Redesigning a helical minibinder against a DUF1488 family protein

The target is a DUF1488 family protein from Burkholderia, and the sequence used here may be only one domain of it. The binder is a 94-residue helical minibinder. Structures and binding outcomes alike are computed estimates, and only experiment could confirm them.

Target sequence: MTKTSWEPAMSQGIEFVRKWDTTGDAVRFRVRVDGQDHDGRISHTALIFVSGQNPQTIDYGKAFSENLQKILEIVDWVIRRGAINPDGFWISERDVRRRP

Starting design: MASAAARISRALIAAMAAAFAAQIRAALADGPFDDETFAYLARFRKFFKSFVRDIYYDARRDGDLDLDEDELELYEDLFDDMFDDFLENYRRRQ

Folding the sequences together gives this model.
Amino acid sequence: MTKTSWEPAMSQGIEFVRKWDTTGDAVRFRVRVDGQDHDGRISHTALIFVSGQNPQTIDYGKAFSENLQKILEIVDWVIRRGAINPDGFWISERDVRRRP
Amino acid sequence: MASAAARISRALIAAMAAAFAAQIRAALADGPFDDETFAYLARFRKFFKSFVRDIYYDARRDGDLDLDEDELELYEDLFDDMFDDFLENYRRRQ
């Protein structure tokens, strides 16, 4: 539990800052890692997978909020691997599947 | 020339575009065009863009730098053309 579970909205060095509108192809959000803000996105396909919701009826904003702790764990993993684009991180369905 | 990994990524994107086109054709063949069915089919464009961007960023992360944003635009334009054809058929059936 404690090694694989993170505190709500906060992990060891990563915390959720804010979320933007869910329009487009992704949910845009900001996290803080070691006092530094990182902007990025989680794709709609990733949100469908992480939530298990029906692609026809999914509310992407709700899916994001309900799965926030899991999403932050994935973002932390992606950031620690150095996989950040110049315009921010991107969390794909593959990232959700491959996260141990 | 594109790398082998870029060719595989393009083939996967093309296969998924074809699968979504088949879903659109199946929905049109069923006949009903209620607002819910239209909203469902209109979500294909956003879903396809999300899927294509997943492939793009996954490929960049793997070091497959031959895929670029111009190629993403080509695939998005292809799907927009398919969706425009769907809209024209939807309007004619009203």

The starting design meets the target through one face of its second helix. At one end, the binder's Tyr40 and Arg43 lie against the target's Gln56, and Arg43 also hydrogen-bonds to the backbone of Pro55 and Ile58. In the middle, Phe47 packs against Thr45 and Ile48, while Ser50 hydrogen-bonds around Asp25, His44 and Thr45. Toward the other end, Arg53 and Tyr57 cover Trp90. Asp54 hydrogen-bonds to Ser43, Thr45 and Trp90, Asp58 and Asp62 form salt bridges with Arg94, and Arg61 pairs with Asp95. Each mutant below is compared with the parent, meaning the best design so far.

1. The first mutant carries proline in place of Ser50, glutamate in place of Asp54 and lysine in place of Arg60. In the parent, Ser50 and Asp54 both hydrogen-bond to the target, and Arg60 only grazes Asn85. It is through these three edits together that the binder is modified, and its predicted affinity for the target falls sharply. The model no longer places the mutant reliably, so there are no new contacts to read. Proline has no hydroxyl to replace serine's, which may contribute, but the edits cannot be separated. The parent stays.

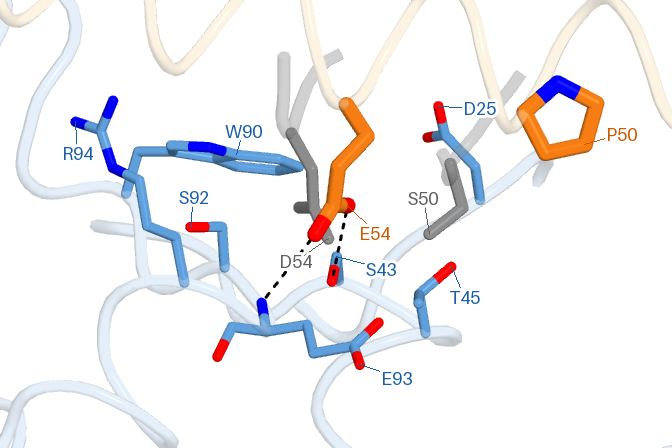
Close-up of proline in place of Ser50 and glutamate in place of Asp54, old side chains gray, new ones orange and target residues blue, including Asp25, Ser43, Thr45 and Trp90. These views use one predicted model apiece and draw its polar contacts as dashes; only those that persist from model to model count as bonds in the text.

2. Here glutamine replaces Arg43, proline replaces Phe51 and asparagine replaces Arg61. Arg43 holds the backbone of Pro55 and Ile58, Phe51 lightly meets Thr45, and Arg61 bonds to the Trp90 backbone and pairs with Asp95. If these edits are applied to the binder, binding is predicted to go down. Gln43 finds no lasting partner, Pro51 packs against Thr45, and Asn61 only skims Arg81, Ala83 and Asn85. Uncharged asparagine cannot keep the salt bridge to Asp95, a likely part of the loss. The parent is unchanged.

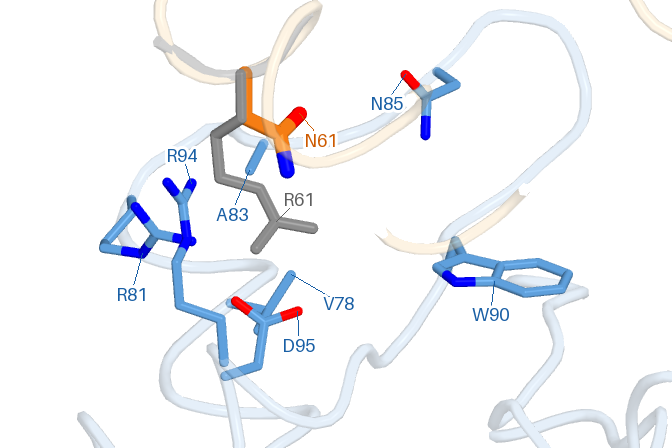
Close-up of asparagine in place of Arg61, with target residues including Ala83, Asn85, Trp90 and Asp95.

3. This mutant has a single edit, methionine in place of Asp54. The aspartate hydrogen-bonds to the target's Ser43, Thr45 and Trp90 and to the backbone of Glu93, although it sits near that glutamate's like charge. On this prediction, the edit would make binding much weaker. No trustworthy placement comes back. Methionine is nonpolar and cannot replace the aspartate's hydrogen bonds, which probably outweigh the nearby repulsion. The parent stays.

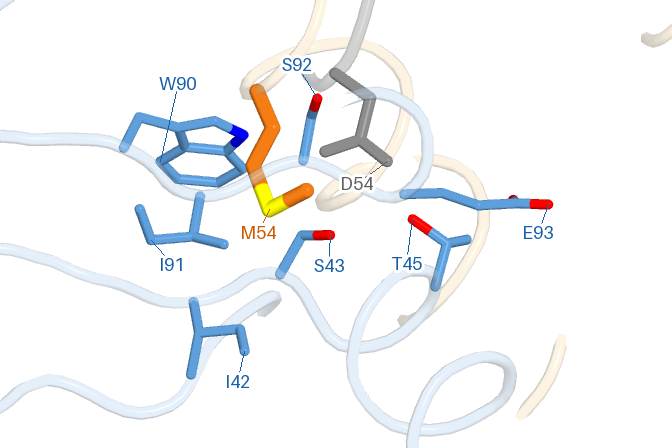
Close-up of methionine in place of Asp54, laid onto the parent's pose, with target residues including Ser43, Thr45, Trp90 and Glu93.

4. Aspartate replaces Phe51, isoleucine replaces Arg53 and asparagine replaces Arg61. In the parent, Phe51 lightly touches Thr45, Arg53 packs on Trp90, and Arg61 pairs with Asp95. It is through this trio that the binder is modified, and its affinity is predicted to fall. The interface is not modelled with confidence. Two positive charges are gone and a negative one has arrived, which may suit the acidic Asp95 less well, though no single edit can be blamed. The parent is kept.

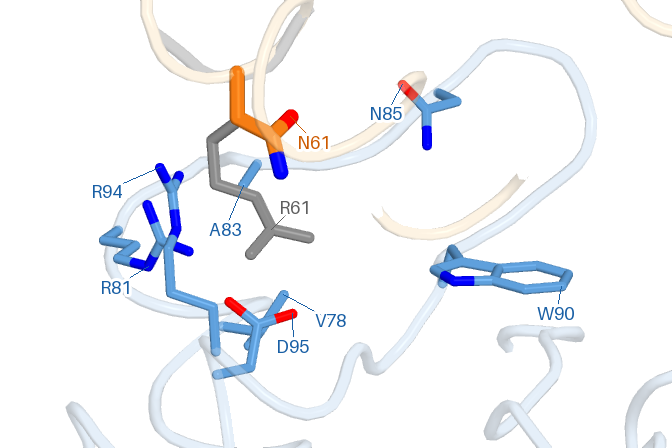
Close-up of asparagine in place of Arg61, with target residues including Ala83, Trp90, Arg94 and Asp95.

5. Glutamate replaces Asp62, whose one contact is a salt bridge with the target's Arg94. If this edit is applied, binding is expected to go down. Yet Glu62 still makes the salt bridge, so the contacts do not explain the result. The one certain difference is a longer side chain with the same charge. The parent remains.

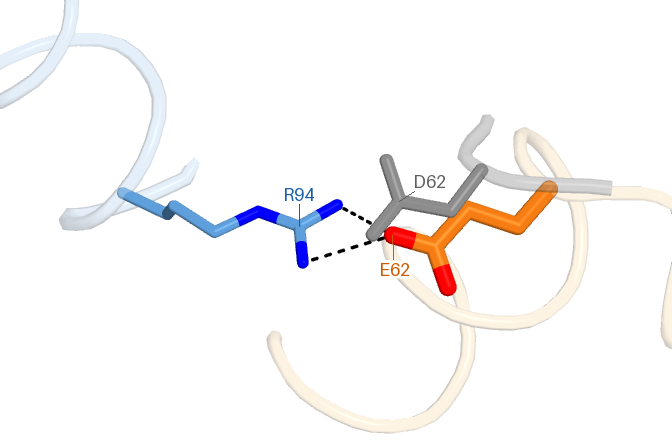
Close-up of glutamate in place of Asp62, with the target's Arg94.

6. Glutamate replaces Asp54 and asparagine replaces Asp62. Asp54 is the hydrogen-bonding residue near Trp90, and Asp62 pairs with Arg94. On this prediction, the two edits would make binding much weaker. The mutant's pose is too uncertain to interpret. Asparagine carries no charge to offer Arg94, a plausible cost, but glutamate at 54 may matter as much. The parent stays.

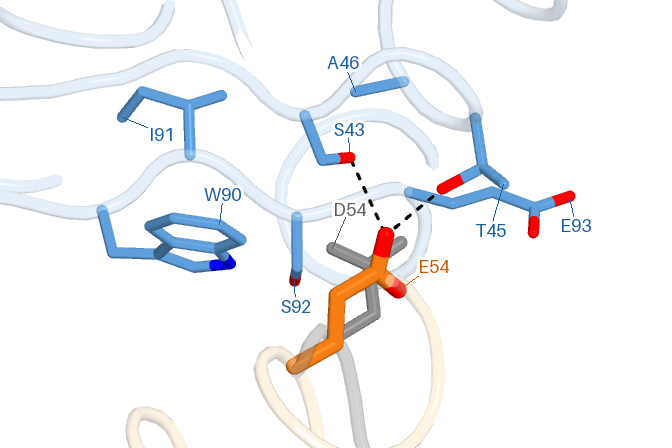
Close-up of glutamate in place of Asp54, with target residues including Ser43, Thr45, Trp90 and Glu93.

7. Leucine replaces Phe51, glutamate replaces Asp54 and leucine replaces Tyr57. Phe51 grazes Thr45, Asp54 bonds to Ser43, Thr45 and Trp90, and Tyr57 packs on Asn85 and Trp90. It is through these edits that the binder is modified, and its predicted affinity drops by a large margin. Again the model cannot settle on an interface. Leucine lacks tyrosine's aromatic ring and hydroxyl, which may hurt beside Trp90, but the three effects are entangled. The parent is unchanged.

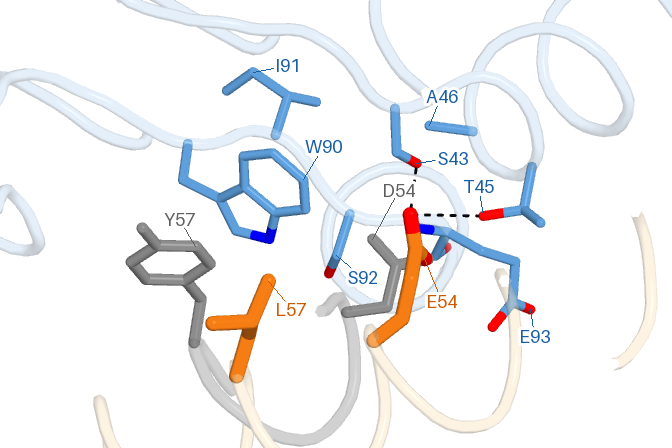
Close-up of glutamate in place of Asp54 and leucine in place of Tyr57, with target residues including Ser43, Thr45, Trp90 and Glu93.

8. Leucine replaces Asp54, histidine replaces Asp58 and tyrosine replaces Arg60. Asp58 hydrogen-bonds to Ser92 and forms a salt bridge with Arg94; Arg60 barely meets Asn85. If the three are applied, binding is predicted to go down steeply. No reliable contacts can be listed. The mutant has lost two negative charges, one of them paired with Arg94, and that is a likely contributor. The parent stays.

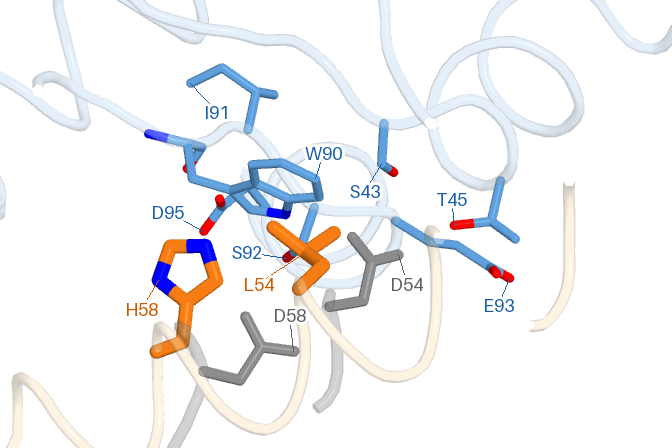
Close-up of leucine in place of Asp54 and histidine in place of Asp58, laid onto the parent's pose, with target residues including Ser43, Trp90, Ser92 and Asp95.

9. Glycine replaces Arg53, which packs on the target's Trp90. On this prediction, the edit would make binding stronger. Gly53 keeps only a slight touch on Trp90, so the contacts do not account for the gain; perhaps the large, charged arginine costs more here than its packing returns. This mutant becomes the parent.

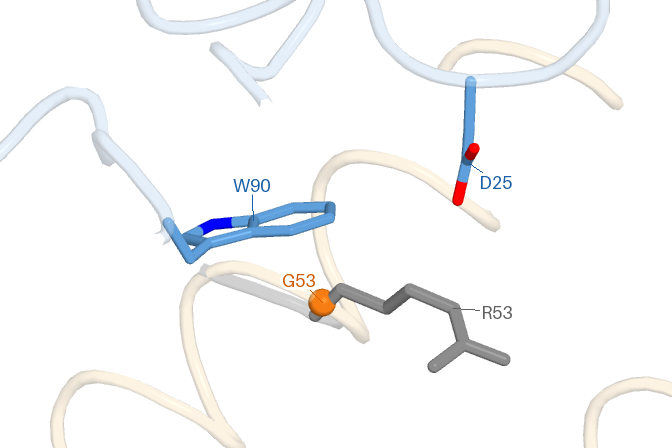
Close-up of glycine in place of Arg53, with the target's Asp25 and Trp90.

10. On the new parent, isoleucine replaces Lys46, glutamate replaces Asp58 and serine replaces Asp62. Lys46 brushes Gly24 and Asp25, while both aspartates pair with Arg94. It is through this set that the binder is modified, and its affinity is predicted to fall far. The model offers no dependable interface. Serine removes one of the charges facing Arg94, which may be part of the problem, though the edits are not isolated. The parent with Gly53 stays.

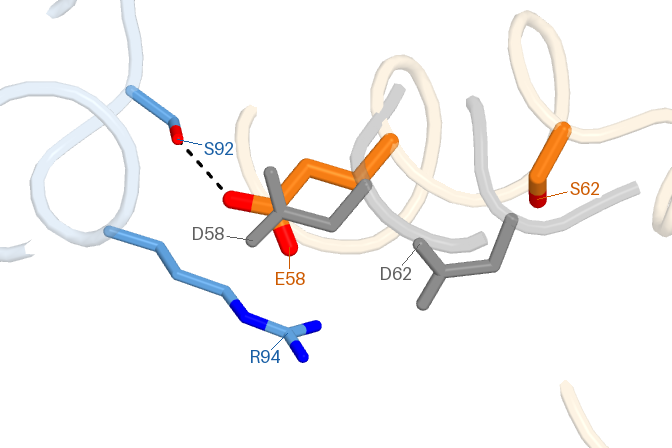
Close-up of glutamate in place of Asp58 and serine in place of Asp62, with the target's Ser92 and Arg94.

11. Serine replaces Phe44, leucine replaces Lys46 and arginine replaces Glu76, which lies on the third helix. Phe44 and Glu76 have no lasting contact with the target, and Lys46 only brushes Gly24 and Asp25. If these edits are applied, binding is predicted to go up. Ser44 lightly meets Gln56, Leu46 packs on Gly24, and Arg76 forms a salt bridge with Asp25. That new pairing of opposite charges is a reasonable source of the gain, but the edits share the credit. All three are carried forward.

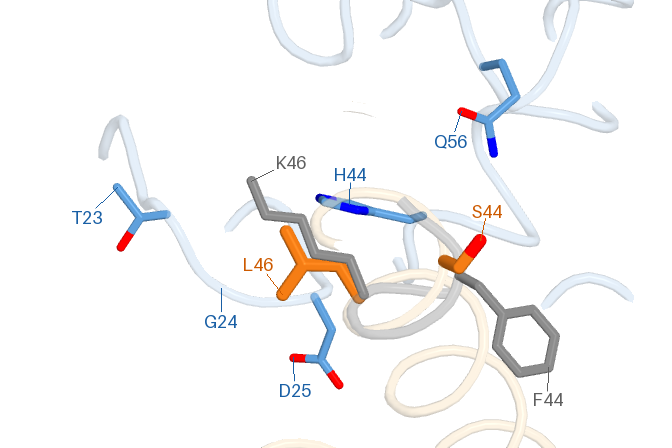
Close-up of serine in place of Phe44 and leucine in place of Lys46, with target residues including Gly24, Asp25, His44 and Gln56.

12. Valine replaces Phe47 and isoleucine replaces Phe51. Phe47 packs on the target's Thr45 and Ile48, and Phe51 on Thr45. On this prediction, the pair would make binding stronger. Val47 now has light contacts with Thr45, Ile48, Pro55 and Tyr60, and Ile51 still packs on Thr45. Smaller nonpolar side chains may simply fit better here, though the pair is untested apart. Both edits join the parent.

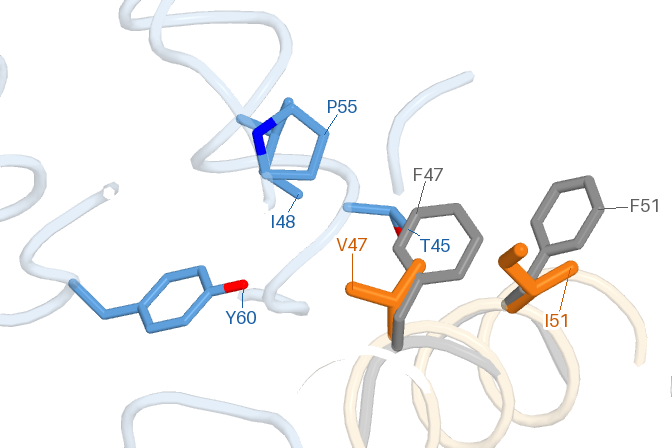
Close-up of valine in place of Phe47 and isoleucine in place of Phe51, with the target's Thr45, Ile48, Pro55 and Tyr60.

13. Tyrosine alone replaces Asp58, the residue bonded to Ser92 and salt-bridged to Arg94. It is through this edit that the binder is modified, and its predicted affinity falls heavily. The pose is not modelled with confidence. Tyrosine is bulkier and lacks the negative charge that answers Arg94, the likeliest reason. The parent stays.

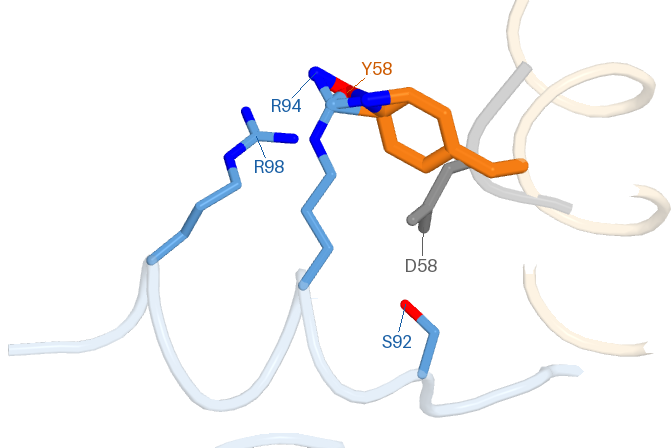
Close-up of tyrosine in place of Asp58, with the target's Ser92, Arg94 and Arg98.

14. Phenylalanine replaces Leu46, which lightly touches Thr23, Gly24, Asp25 and His44. If this edit is applied, binding is predicted to go down by a wide margin. Phe46 does pack on Gly24, and Arg60 gains a hydrogen bond to Asn85, but Arg43 loses its packing on Thr57 and its bond to the Ile58 backbone. The larger ring may disturb the fit nearby. The parent is kept.

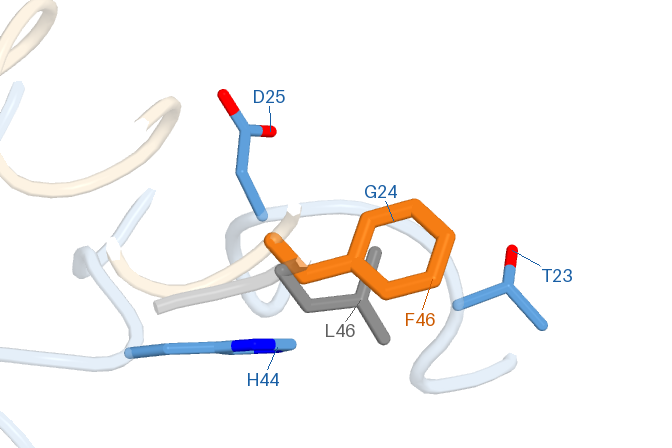
Close-up of phenylalanine in place of Leu46, with the target's Thr23, Gly24, Asp25 and His44.

15. Arginine replaces Lys49 and asparagine replaces Arg61. Lys49 packs on Asp25; Arg61 packs on Val78 and Ala83, bonds to the Trp90 backbone and pairs with Asp95. On this prediction, the two edits would make binding much weaker. Arg49 gains a salt bridge with Asp25, yet Asn61 merely skims Ala83 and Asn85. The lost charge pairing with Asp95 probably outweighs the gained one, though the edits are not separated. The parent stays.

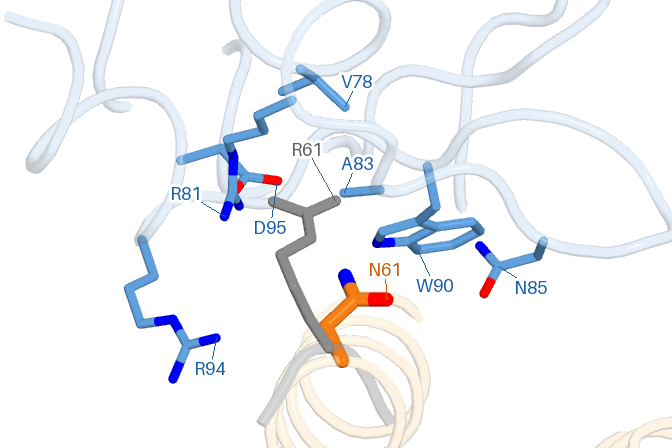
Close-up of asparagine in place of Arg61, with target residues including Val78, Ala83, Trp90 and Asp95.

16. Histidine replaces Arg43, which bonds to the backbone of Pro55, Gln56 and Ile58 and packs on Gln56 and Thr57. It is through this edit that the binder is modified, and its affinity is predicted to fall. His43 keeps the bond to the Pro55 backbone and packs on Tyr60, but loses the rest. A shorter side chain with fewer hydrogen bonds is the likely cause. The parent is unchanged.

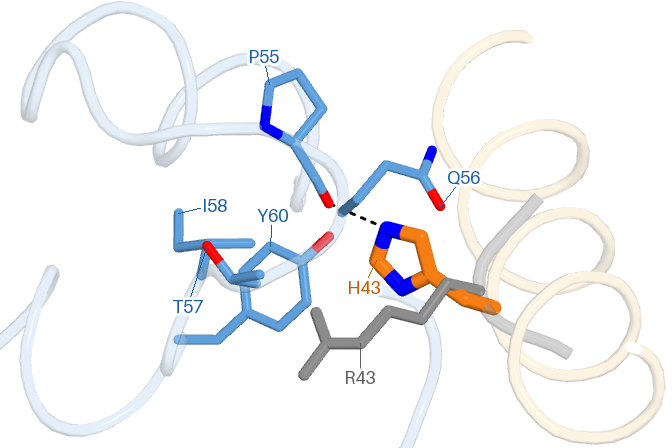
Close-up of histidine in place of Arg43, with target residues including Pro55, Gln56, Ile58 and Tyr60.

17. Aspartate replaces Tyr40, histidine replaces Ser50 and glutamate replaces Asp54. Tyr40 packs on Gln56, Ser50 bonds to Thr45 and the His44 backbone, and Asp54 bonds to Ser43, Thr45 and Trp90. If these are applied, binding is predicted to go down severely. No stable arrangement is modelled. Histidine is much larger than serine, which may crowd the contact, but any of the three could be responsible. The parent stays.

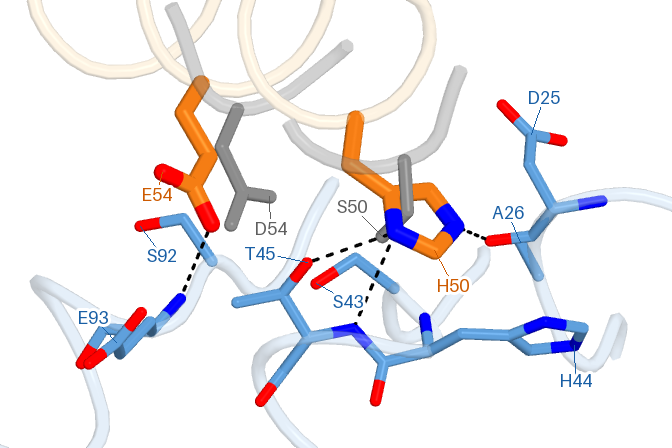
Close-up of histidine in place of Ser50 and glutamate in place of Asp54, with target residues including Asp25, Ser43, His44 and Thr45.

18. Valine replaces Arg43, tyrosine replaces Lys49 and valine replaces Tyr57. Beyond Arg43's backbone bonds, Lys49 packs on Asp25, and Tyr57 bonds to Arg41 and Asp87 while packing on Asn85 and Trp90. On this prediction, the trio would make binding much weaker. Val43 still packs on Gln56 and Val57 on Trp90, but Tyr49 hardly meets Asp25. Valine cannot make the side-chain hydrogen bonds lost at 43 and 57, a probable shared cause. The parent is kept.

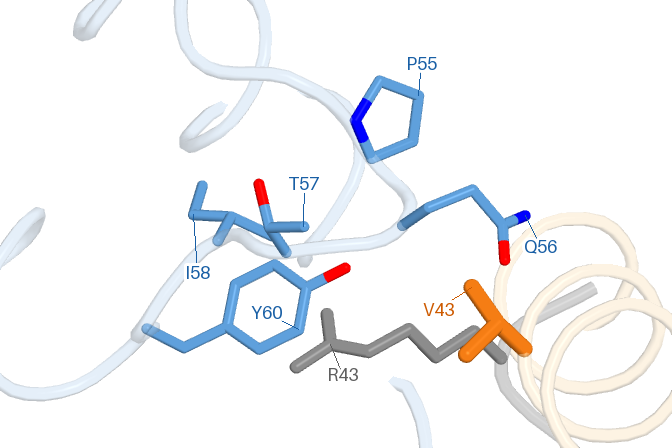
Close-up of valine in place of Arg43, with target residues including Pro55, Gln56, Ile58 and Tyr60.

19. Arginine replaces Pro32, in a loop away from the target, and glycine replaces Ser50, which bonds to Thr45 and the His44 backbone. It is through these two edits that the binder is modified, and its affinity is predicted to fall. Arg32 still has no lasting contact, and Gly50 only grazes Asp25, Ser43, Thr45 and Trp90. Glycine has no side chain to make serine's hydrogen bonds, the likelier reason. The parent stays.

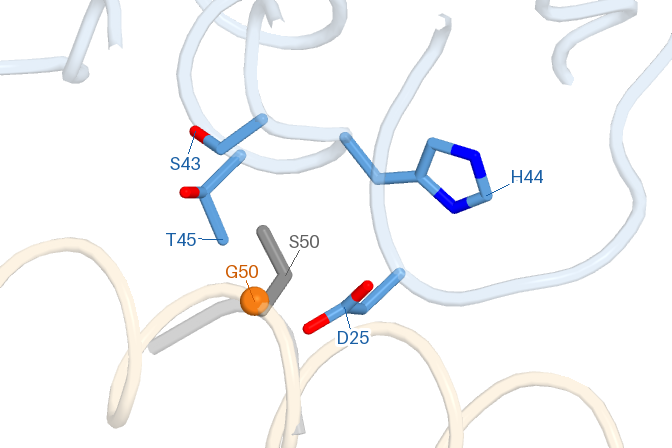
Close-up of glycine in place of Ser50, with the target's Asp25, Ser43, His44 and Thr45.

The best design is therefore the mutant from the twelfth trial, which combines Gly53, Ser44, Leu46, Arg76, Val47 and Ile51. Its predicted binding is far stronger than the starting design's, and its interface is modelled with confidence.

Final design: MASAAARISRALIAAMAAAFAAQIRAALADGPFDDETFAYLARSRLVFKSIVGDIYYDARRDGDLDLDEDELELYRDLFDDMFDDFLENYRRRQ

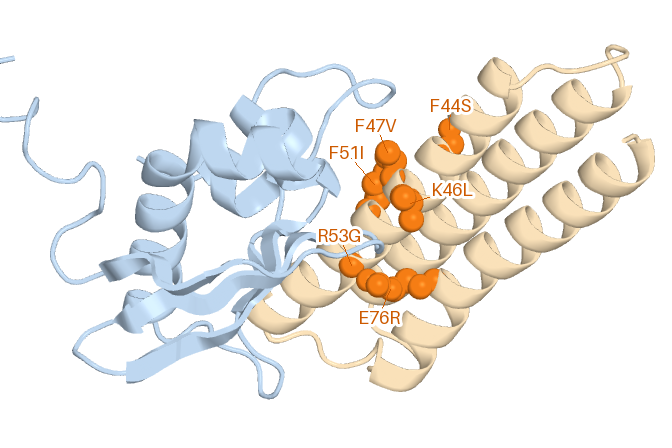
The whole final complex, target pale blue and binder pale orange, with side chains that differ from the start as orange spheres.

What this target wants, so far as the predictions show, is a helix whose polar side chains match its charges and exposed backbone. The clearest demands are at 54 and 58. Aspartate is favored at both: methionine at 54 and tyrosine at 58 each fail alone, and the other replacements, glutamate included, fail in company. Aspartate is also favored at 62, facing Arg94, since even glutamate alone is predicted to weaken binding.

Arginine suits 43, where it reaches the backbone around Pro55 to Ile58; histidine alone does worse. Arginine also looks valuable at 61, opposite Asp95, though asparagine there was always tried with other edits. Serine at 50 and tyrosine at 57 appear worth keeping, with the same doubt.

Near Thr45 and Ile48, modest nonpolar side chains at 47 and 51 are favored as a pair. Leucine at 46 is preferred to phenylalanine, glycine at 53 to arginine, and a positive charge at 76 may help by meeting Asp25. The predictions advise against removing the acids that face Arg94, trading hydrogen-bonding side chains for nonpolar ones, or adding bulk at 46.